Side-chain replacements in a minibinder against RseB

The starting design is a 63-residue minibinder that lays two helices against the sigma-E factor regulatory protein RseB from Chromobacteriaceae.

Target sequence: MRVVPLIGVLMFGAACAAHAEDDMQLLRNVGNAGRQQPLDGTYLHQMNGTLETFRIVRQGQGDNVREKRTSLDGPTREVVRKGRELTCFAPDKRALMACKISAMRLFPALLPDDLDDITRSYALKRTGHDRVAKRDCQWLDLQPRDAQRYTMRMCIEPATYLPLKVMTLSPRGDAVEQFTFTDVELGGVKDKRAYASRLSQRFQLRSGASAGARRRPLRKAR

Starting design: MTMEELEQAFREILRAISDLDFLVRLKRYSPKYATFEDIKEQAKIIIEMLEDFVEDVEELEKQ

Co-folded model of the target and the binder:
Amino acid sequence: MRVVPLIGVLMFGAACAAHAEDDMQLLRNVGNAGRQQPLDGTYLHQMNGTLETFRIVRQGQGDNVREKRTSLDGPTREVVRKGRELTCFAPDKRALMACKISAMRLFPALLPDDLDDITRSYALKRTGHDRVAKRDCQWLDLQPRDAQRYTMRMCIEPATYLPLKVMTLSPRGDAVEQFTFTDVELGGVKDKRAYASRLSQRFQLRSGASAGARRRPLRKAR
Amino acid sequence: MTMEELEQAFREILRAISDLDFLVRLKRYSPKYATFEDIKEQAKIIIEMLEDFVEDVEELEKQ
């Protein structure tokens, strides 16, 4: 007789523990990919009926990361990251202010650093699949425990954990802000000149830890 | 100046107002990430853009 019911119980228990660990690890992986994944992409940002287009290029790892985000319409701006340093570049003071505000929303790195605060305030739910920028992705919803708060939805590319699309929904379910890649190539741009700026006005936003995820909390409903 | 250029100037004003909305909400819900000075600076930029817009309309009237 080779029936071992105890093995079935152990496998069941291990699966439950793996799912709980997988959810927190998924948030860590999504945050890391948003800050670190080498890429060359074009994305749209929509809020309040306005639409802006950006290019982002990134290469390197950790403190050797180089990243440049370039506005393709609206006020001319570039946000350059060199390791822990984040700098805005613009042609004039008006555009520099637009750059500083853009740097508060550094898609695809939109998760705040404090993931424990996220899990206290929000429930994580996988809510379906989609196709964004010709890539398969899985929707991950941060559903607020307080019904007056906004929901964040992220469509996550499964091989890389890269957010391909992020939406902020009102309590009624209306999209109030969204970011979406229209095109993205993984592997980045190796030419160091791609990360330089020729714009005359500059303002250093950050020196130190991770710049990609700072200063963007999840929105509250009014 | 053309009407197309005037429409583009208006879209730029809408983007600036959208940024002001974001700053106000950020100050309310995450005040360590935005200041009232940020809000005032953006509002003053929008005022300047609207003044420029009036001048653009006046220029079109003369054509």

The binder's first helix sets Phe22 and Leu23 against target Ile101 and Met104, while its Asp19 pairs with target Arg105. After a loop, the second helix runs along target Arg94 and Met97. All structures and outcomes here are model predictions, untested by experiment. Each variant is made from, and compared with, the best design so far.

What follows from changing Leu26 to Trp in the binder's first helix?

Result: Predicted affinity falls. Leucine rests against target Pro217, whereas the tryptophan variant cannot be placed reliably. The large ring may lack room.

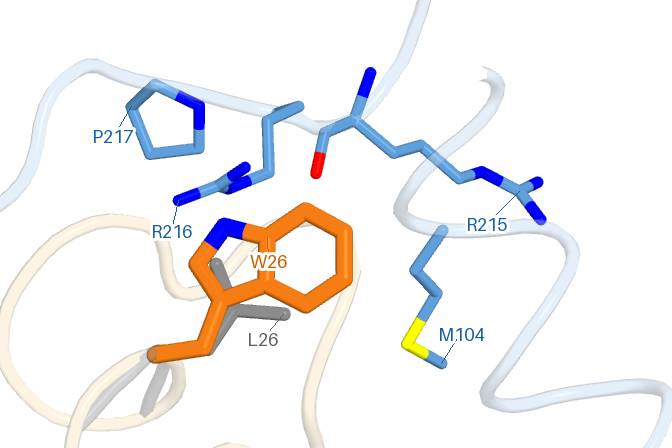
Leu26 to Trp, overlaid on the earlier pose, with the old side chain gray, the new one orange and target residues, including Met104 and Pro217, blue. These views use one predicted model apiece and draw its polar contacts as dashes; a bond that most other predictions lack is treated as absent in the text.

How does the binder fare with Phe22 to Arg?

Result: The replacement is predicted to be severely damaging. Phenylalanine lies against target Ile101, Met104, Arg105 and Arg216, and no dependable pose remains with arginine. A positive charge probably suits neither the hydrophobic residues nor the arginines.

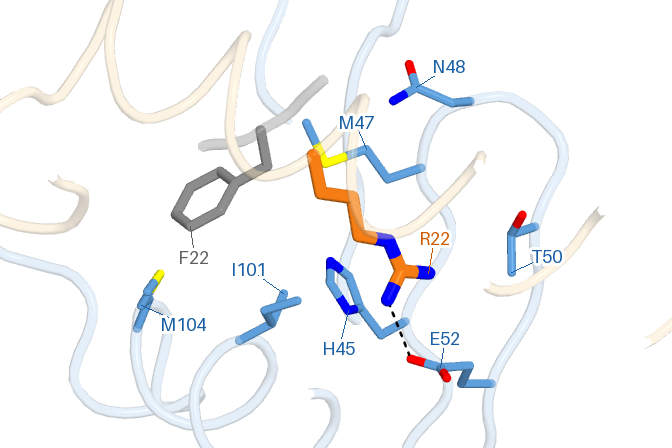
Phe22 to Arg near target Met47, Ile101 and Met104.

What if the first helix takes Phe22 to Met and Arg25 to Val?

Result: This variant is far less likely to bind, by the model, and its placement is uncertain. It gives up both the aromatic ring and the arginine that hydrogen bonds to target Tyr150, and either loss could be responsible.

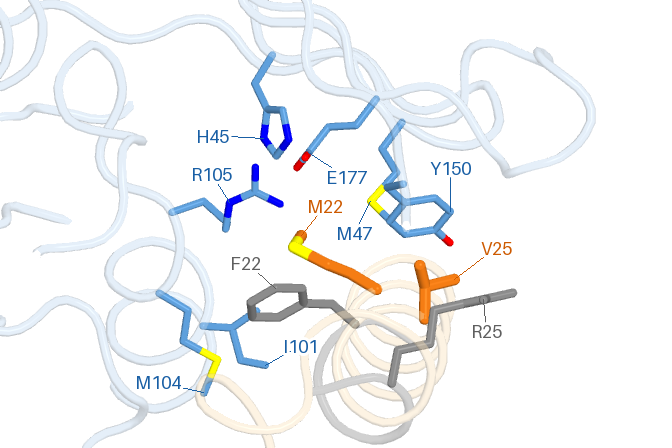
Phe22 to Met and Arg25 to Val, with target Ile101, Met104 and Tyr150.

What does Tyr29 to Gln do at the end of that helix?

Result: Predicted affinity rises, and Gln29 is carried forward. Tyrosine contacts target Lys220 and Arg222 and hydrogen bonds to the Ala221 backbone. With glutamine the pose shifts, leaving it grazing target Gln148, Arg149 and Tyr150. Binder Phe22 now meets target Met47, and binder Arg25 settles against target Tyr150, away from the like charge of Arg219. The gain may owe more to this repositioning than to glutamine's own contacts.

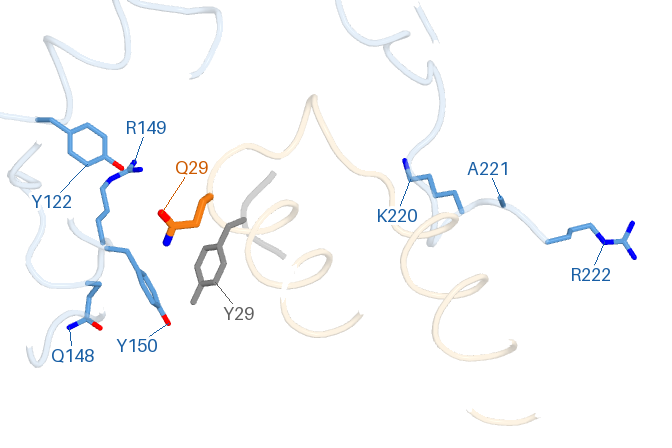
Tyr29 to Gln, with target Gln148, Tyr150, Lys220 and Arg222.

What is the effect of Arg15 to Glu in the first helix?

Result: It is predicted to be strongly deleterious. Arginine forms a salt bridge with target Glu52, while glutamate yields no trustworthy pose. Repulsion between the two acids is a likely cause.

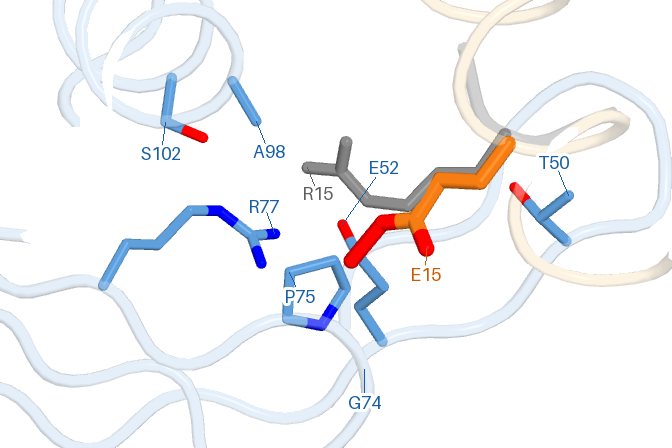
Arg15 to Glu near target Glu52, Pro75 and Arg77.

How do Ser18 to Asp and Arg25 to Lys, in the same helix, fare together?

Result: The variant is expected to be a weaker binder. Aspartate keeps serine's hydrogen bond to target Asn48 and adds one to Thr50, but lysine loses arginine's contact with target Tyr150 and its salt bridge to Glu177. That loss may dominate, though the replacements are not separated.

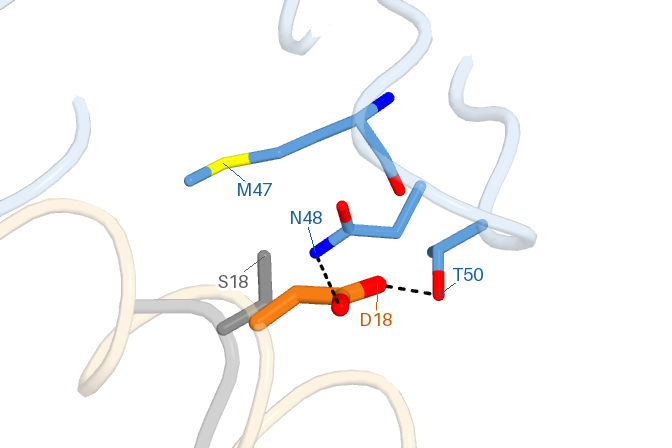
Ser18 to Asp beside target Met47, Asn48 and Thr50.

What happens with Lys32 to Tyr in the binder's loop?

Result: Predicted affinity falls sharply. Lysine only brushes target Asp114, yet the tyrosine variant has no reliable placement. The contacts do not explain so large an effect.

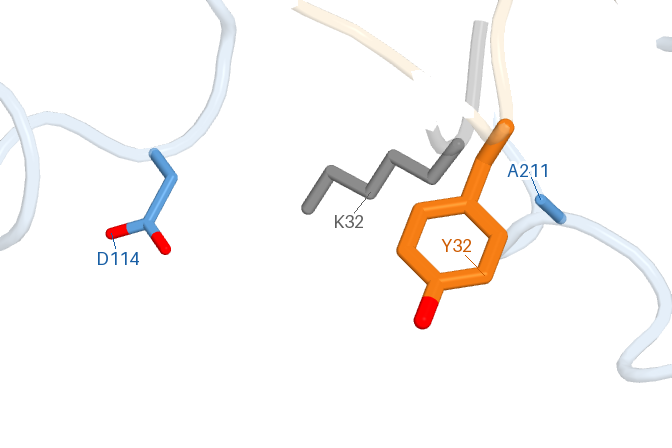
Lys32 to Tyr, overlaid on the earlier pose, with target Asp114 and Ala211.

What about Ile45 to Tyr in the second helix?

Result: This is predicted to be damaging. Both side chains lie against target Arg94 and Met97. Although some contacts form elsewhere, binder Met49 leaves target Arg94 and binder Phe22 leaves target Met47, suggesting that the ring disturbs the wider fit.

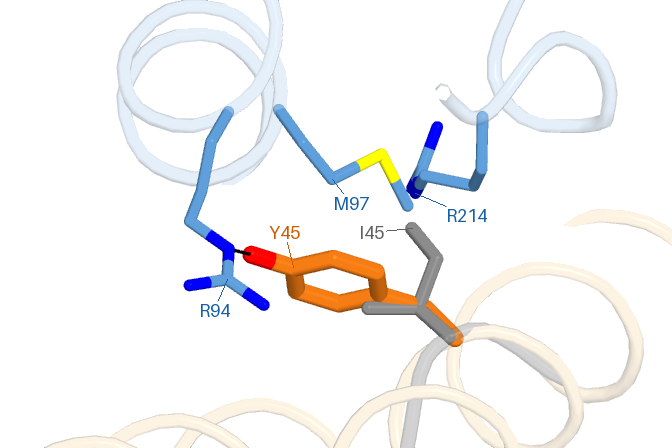
Ile45 to Tyr by target Arg94 and Met97, with the old binder overlaid on the new pose.

How does the first helix respond to Leu23 to Phe?

Result: A much weaker binder is expected. Leucine nestles against target Ile101 and Met104, and phenylalanine leaves the pose unresolved. Since both are hydrophobic, size or shape probably matters.

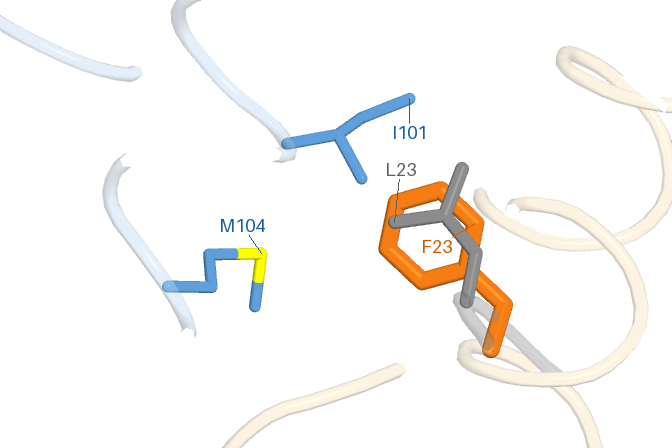
Leu23 to Phe beside target Ile101 and Met104.

One position earlier, what does Phe22 to Tyr do?

Result: By the model, the variant is less likely to bind. Tyrosine retains contact with target Met47, Met104 and Arg105 but loses Ile101. The added hydroxyl may sit poorly on this largely nonpolar patch.

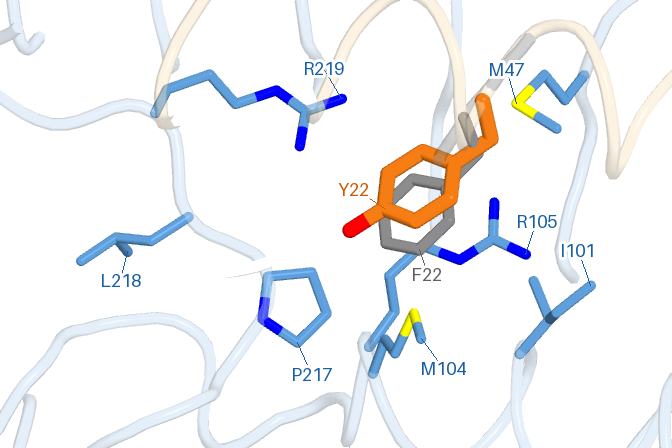
Phe22 to Tyr with target Met47, Ile101, Met104 and Arg105.

What comes of Glu41 to Asp in the second helix?

Result: Predicted affinity falls. Glutamate lies along target Met97 and forms a salt bridge with Lys100, whereas aspartate only skims Met97. The charge is unchanged, so shorter reach is the probable reason.

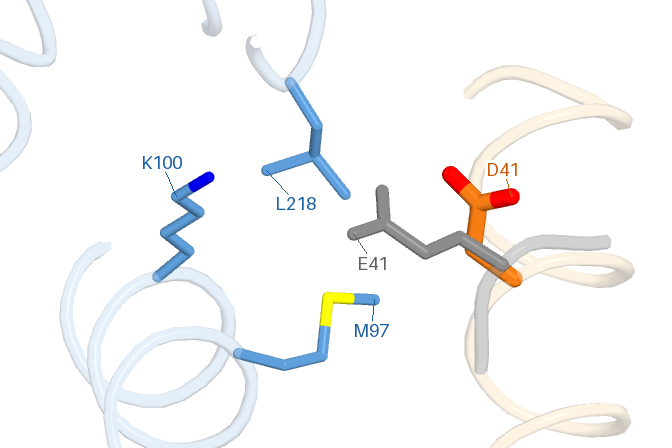
Glu41 to Asp near target Met97 and Lys100.

Back in the binder's loop, how does Lys32 to Ala fare?

Result: It is predicted to be deleterious. The binder adopts a different pose, with alanine against target Asp117 and Ile118 in place of lysine's faint contact with Asp114. These local contacts do not account for the decline.

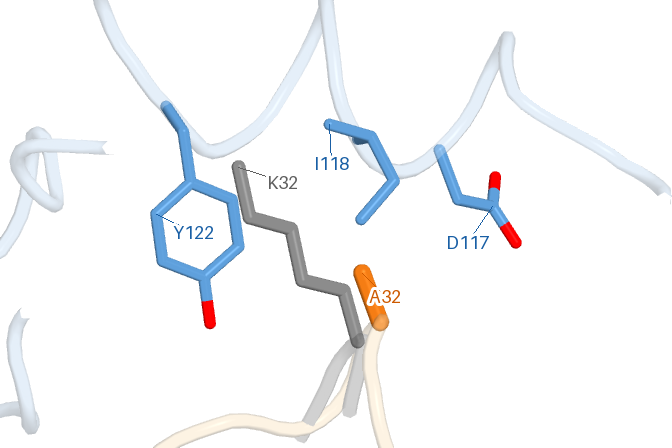
Lys32 to Ala by target Asp117 and Ile118, with the old binder overlaid on the new pose.

What if Asp19 to Glu in the first helix accompanies Gln42 to Met in the second?

Result: Predicted affinity drops steeply, and no convincing pose emerges. Both original residues touch target Ile101, and the aspartate also pairs with target Arg105. A longer acid might misalign that salt bridge, but methionine could equally be at fault.

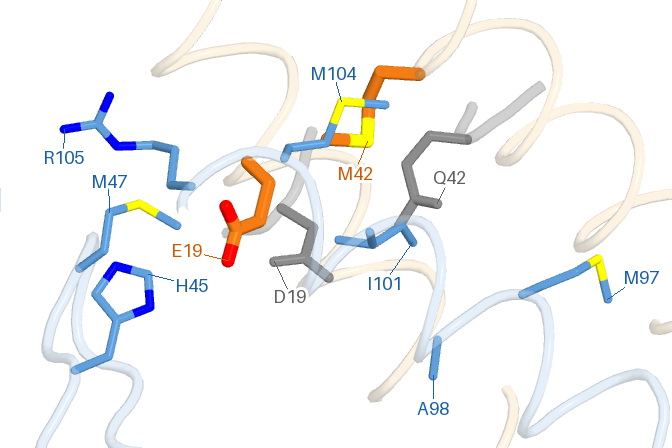
Asp19 to Glu and Gln42 to Met, with target Ile101 and Arg105.

What do Arg15 to Leu and Ser18 to Asn do in the first helix?

Result: The pair is predicted to be beneficial, and both are kept. Leucine trades arginine's salt bridge for packing against target Thr50 and Glu52, removing a positive charge near target Arg77. Asparagine preserves serine's hydrogen bond to target Asn48 and adds others to Thr50 and the Met47 backbone. Binder Gln29 also engages target Arg149 and Tyr150 more closely. Less repulsion and fuller hydrogen bonding may both help, but neither replacement is isolated.

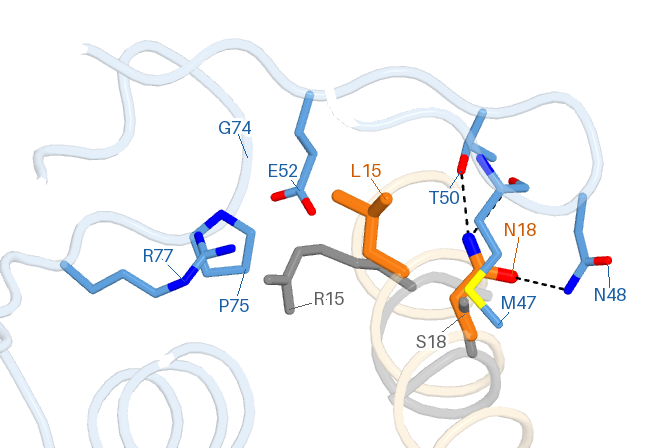
Arg15 to Leu and Ser18 to Asn, with target Met47, Asn48, Thr50 and Glu52.

What is the effect of Lys32 to His in the binder's loop?

Result: A weaker binder is expected. Lysine grazes target Asp114 and Arg215, and histidine grazes Gly212. Such marginal contacts offer no clear explanation.

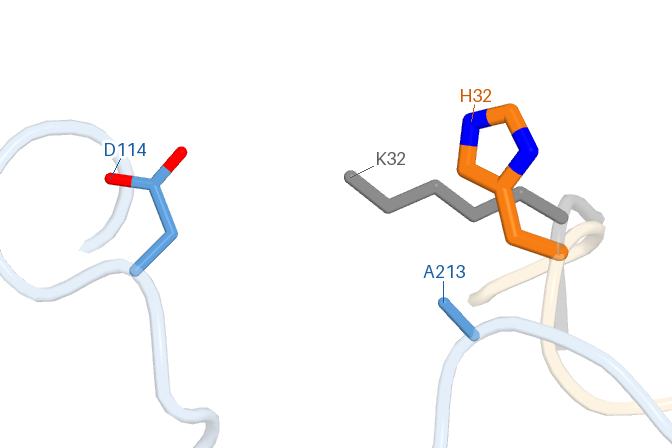
Lys32 to His with target Asp114 and Ala213.

How about Tyr33 to Lys at the neighboring position?

Result: This is predicted to be advantageous, and Lys33 joins the best design so far. Tyrosine scarcely reaches target Arg214 and Arg215, and lysine is just as loosely placed by Met104 and Pro112, so the contacts leave the gain unexplained.

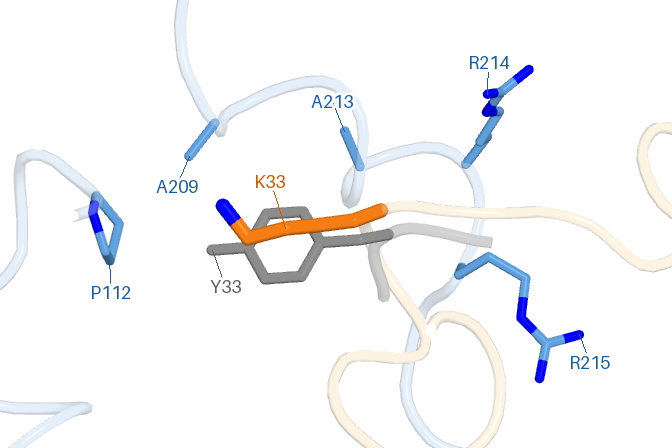
Tyr33 to Lys with target Pro112, Arg214 and Arg215.

What happens when the first helix takes Arg28 to Lys and Gln29 to Tyr?

Result: The model finds this variant less likely to bind. Arginine hydrogen bonds to target Tyr150 and the Gln148 backbone, while lysine has no lasting partner. Tyrosine lies along that target loop and bonds to the Gln148 backbone, but lacks glutamine's hydrogen bonds with Arg149 and Tyr150. Either replacement could weaken the network.

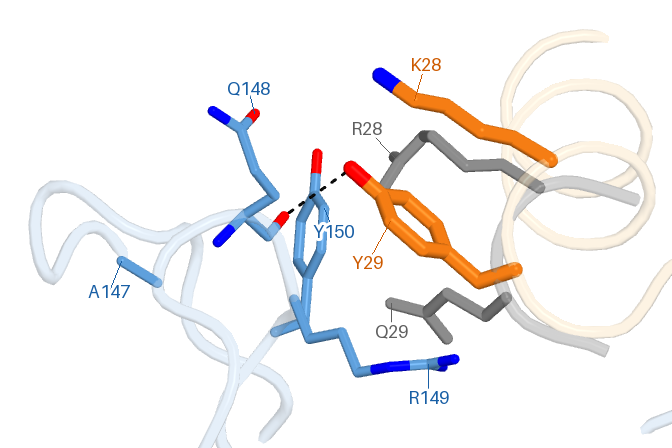
Arg28 to Lys and Gln29 to Tyr beside target Gln148, Arg149 and Tyr150.

How does the binder fare with Asn18 to Ile and Arg28 to Leu?

Result: The combination is predicted to be highly damaging. Isoleucine still touches target Met47, Asn48 and Thr50, but its side chain cannot hydrogen bond. Leucine loses arginine's hold on target Gln148 and Tyr150, and binder Gln29 also loses contacts with that loop. Polar bonding seems important, though each site's share is unknown.

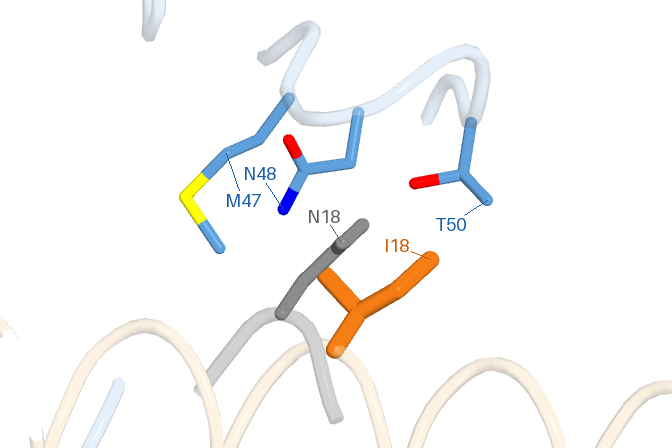
Asn18 to Ile beside target Met47, Asn48 and Thr50.

The best design overall carries Arg15 to Leu, Ser18 to Asn, Tyr29 to Gln and Tyr33 to Lys. It is expected to be a much stronger binder than the starting design, and its interface is modelled with confidence.

Final design: MTMEELEQAFREILLAINDLDFLVRLKRQSPKKATFEDIKEQAKIIIEMLEDFVEDVEELEKQ

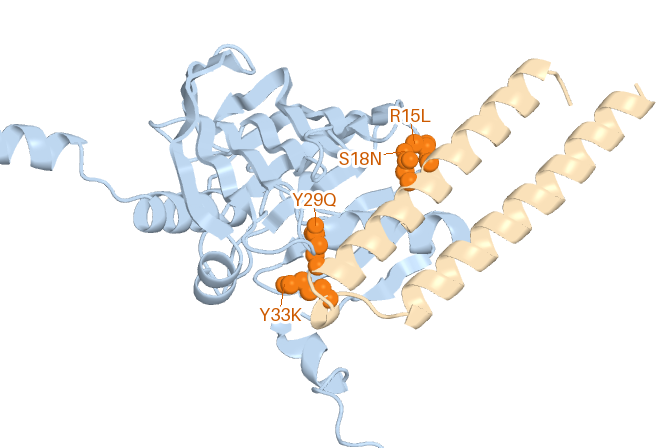
The final complex, with the target pale blue, the binder pale orange and the side chains that differ from the start as orange spheres.

The predictions favor a closely fitted hydrophobic center, with binder Phe22 and Leu23 against target Ile101 and Met104, and binder Ile45 against target Arg94 and Met97. Around it, binder Asp19, Asp38 and Asp52 pair with target Arg105, Lys100 and Arg94, respectively, and glutamate is preferred to aspartate at binder position 41.

On the flanks they favor hydrogen bonding. Binder Asn18, accompanied by Leu15, suits the target stretch from Met47 to Glu52, while binder Arg25, Arg28 and Gln29 engage the region around target Tyr150. Lysine is preferred at binder positions 32 and 33, for unclear reasons. By the model, a binder should avoid an acid at 15, charge or added polarity at 22, and aromatic bulk at 23, 26 or 45. Replacing its Arg25 or Arg28 also looks unfavorable, although that evidence comes only from paired replacements.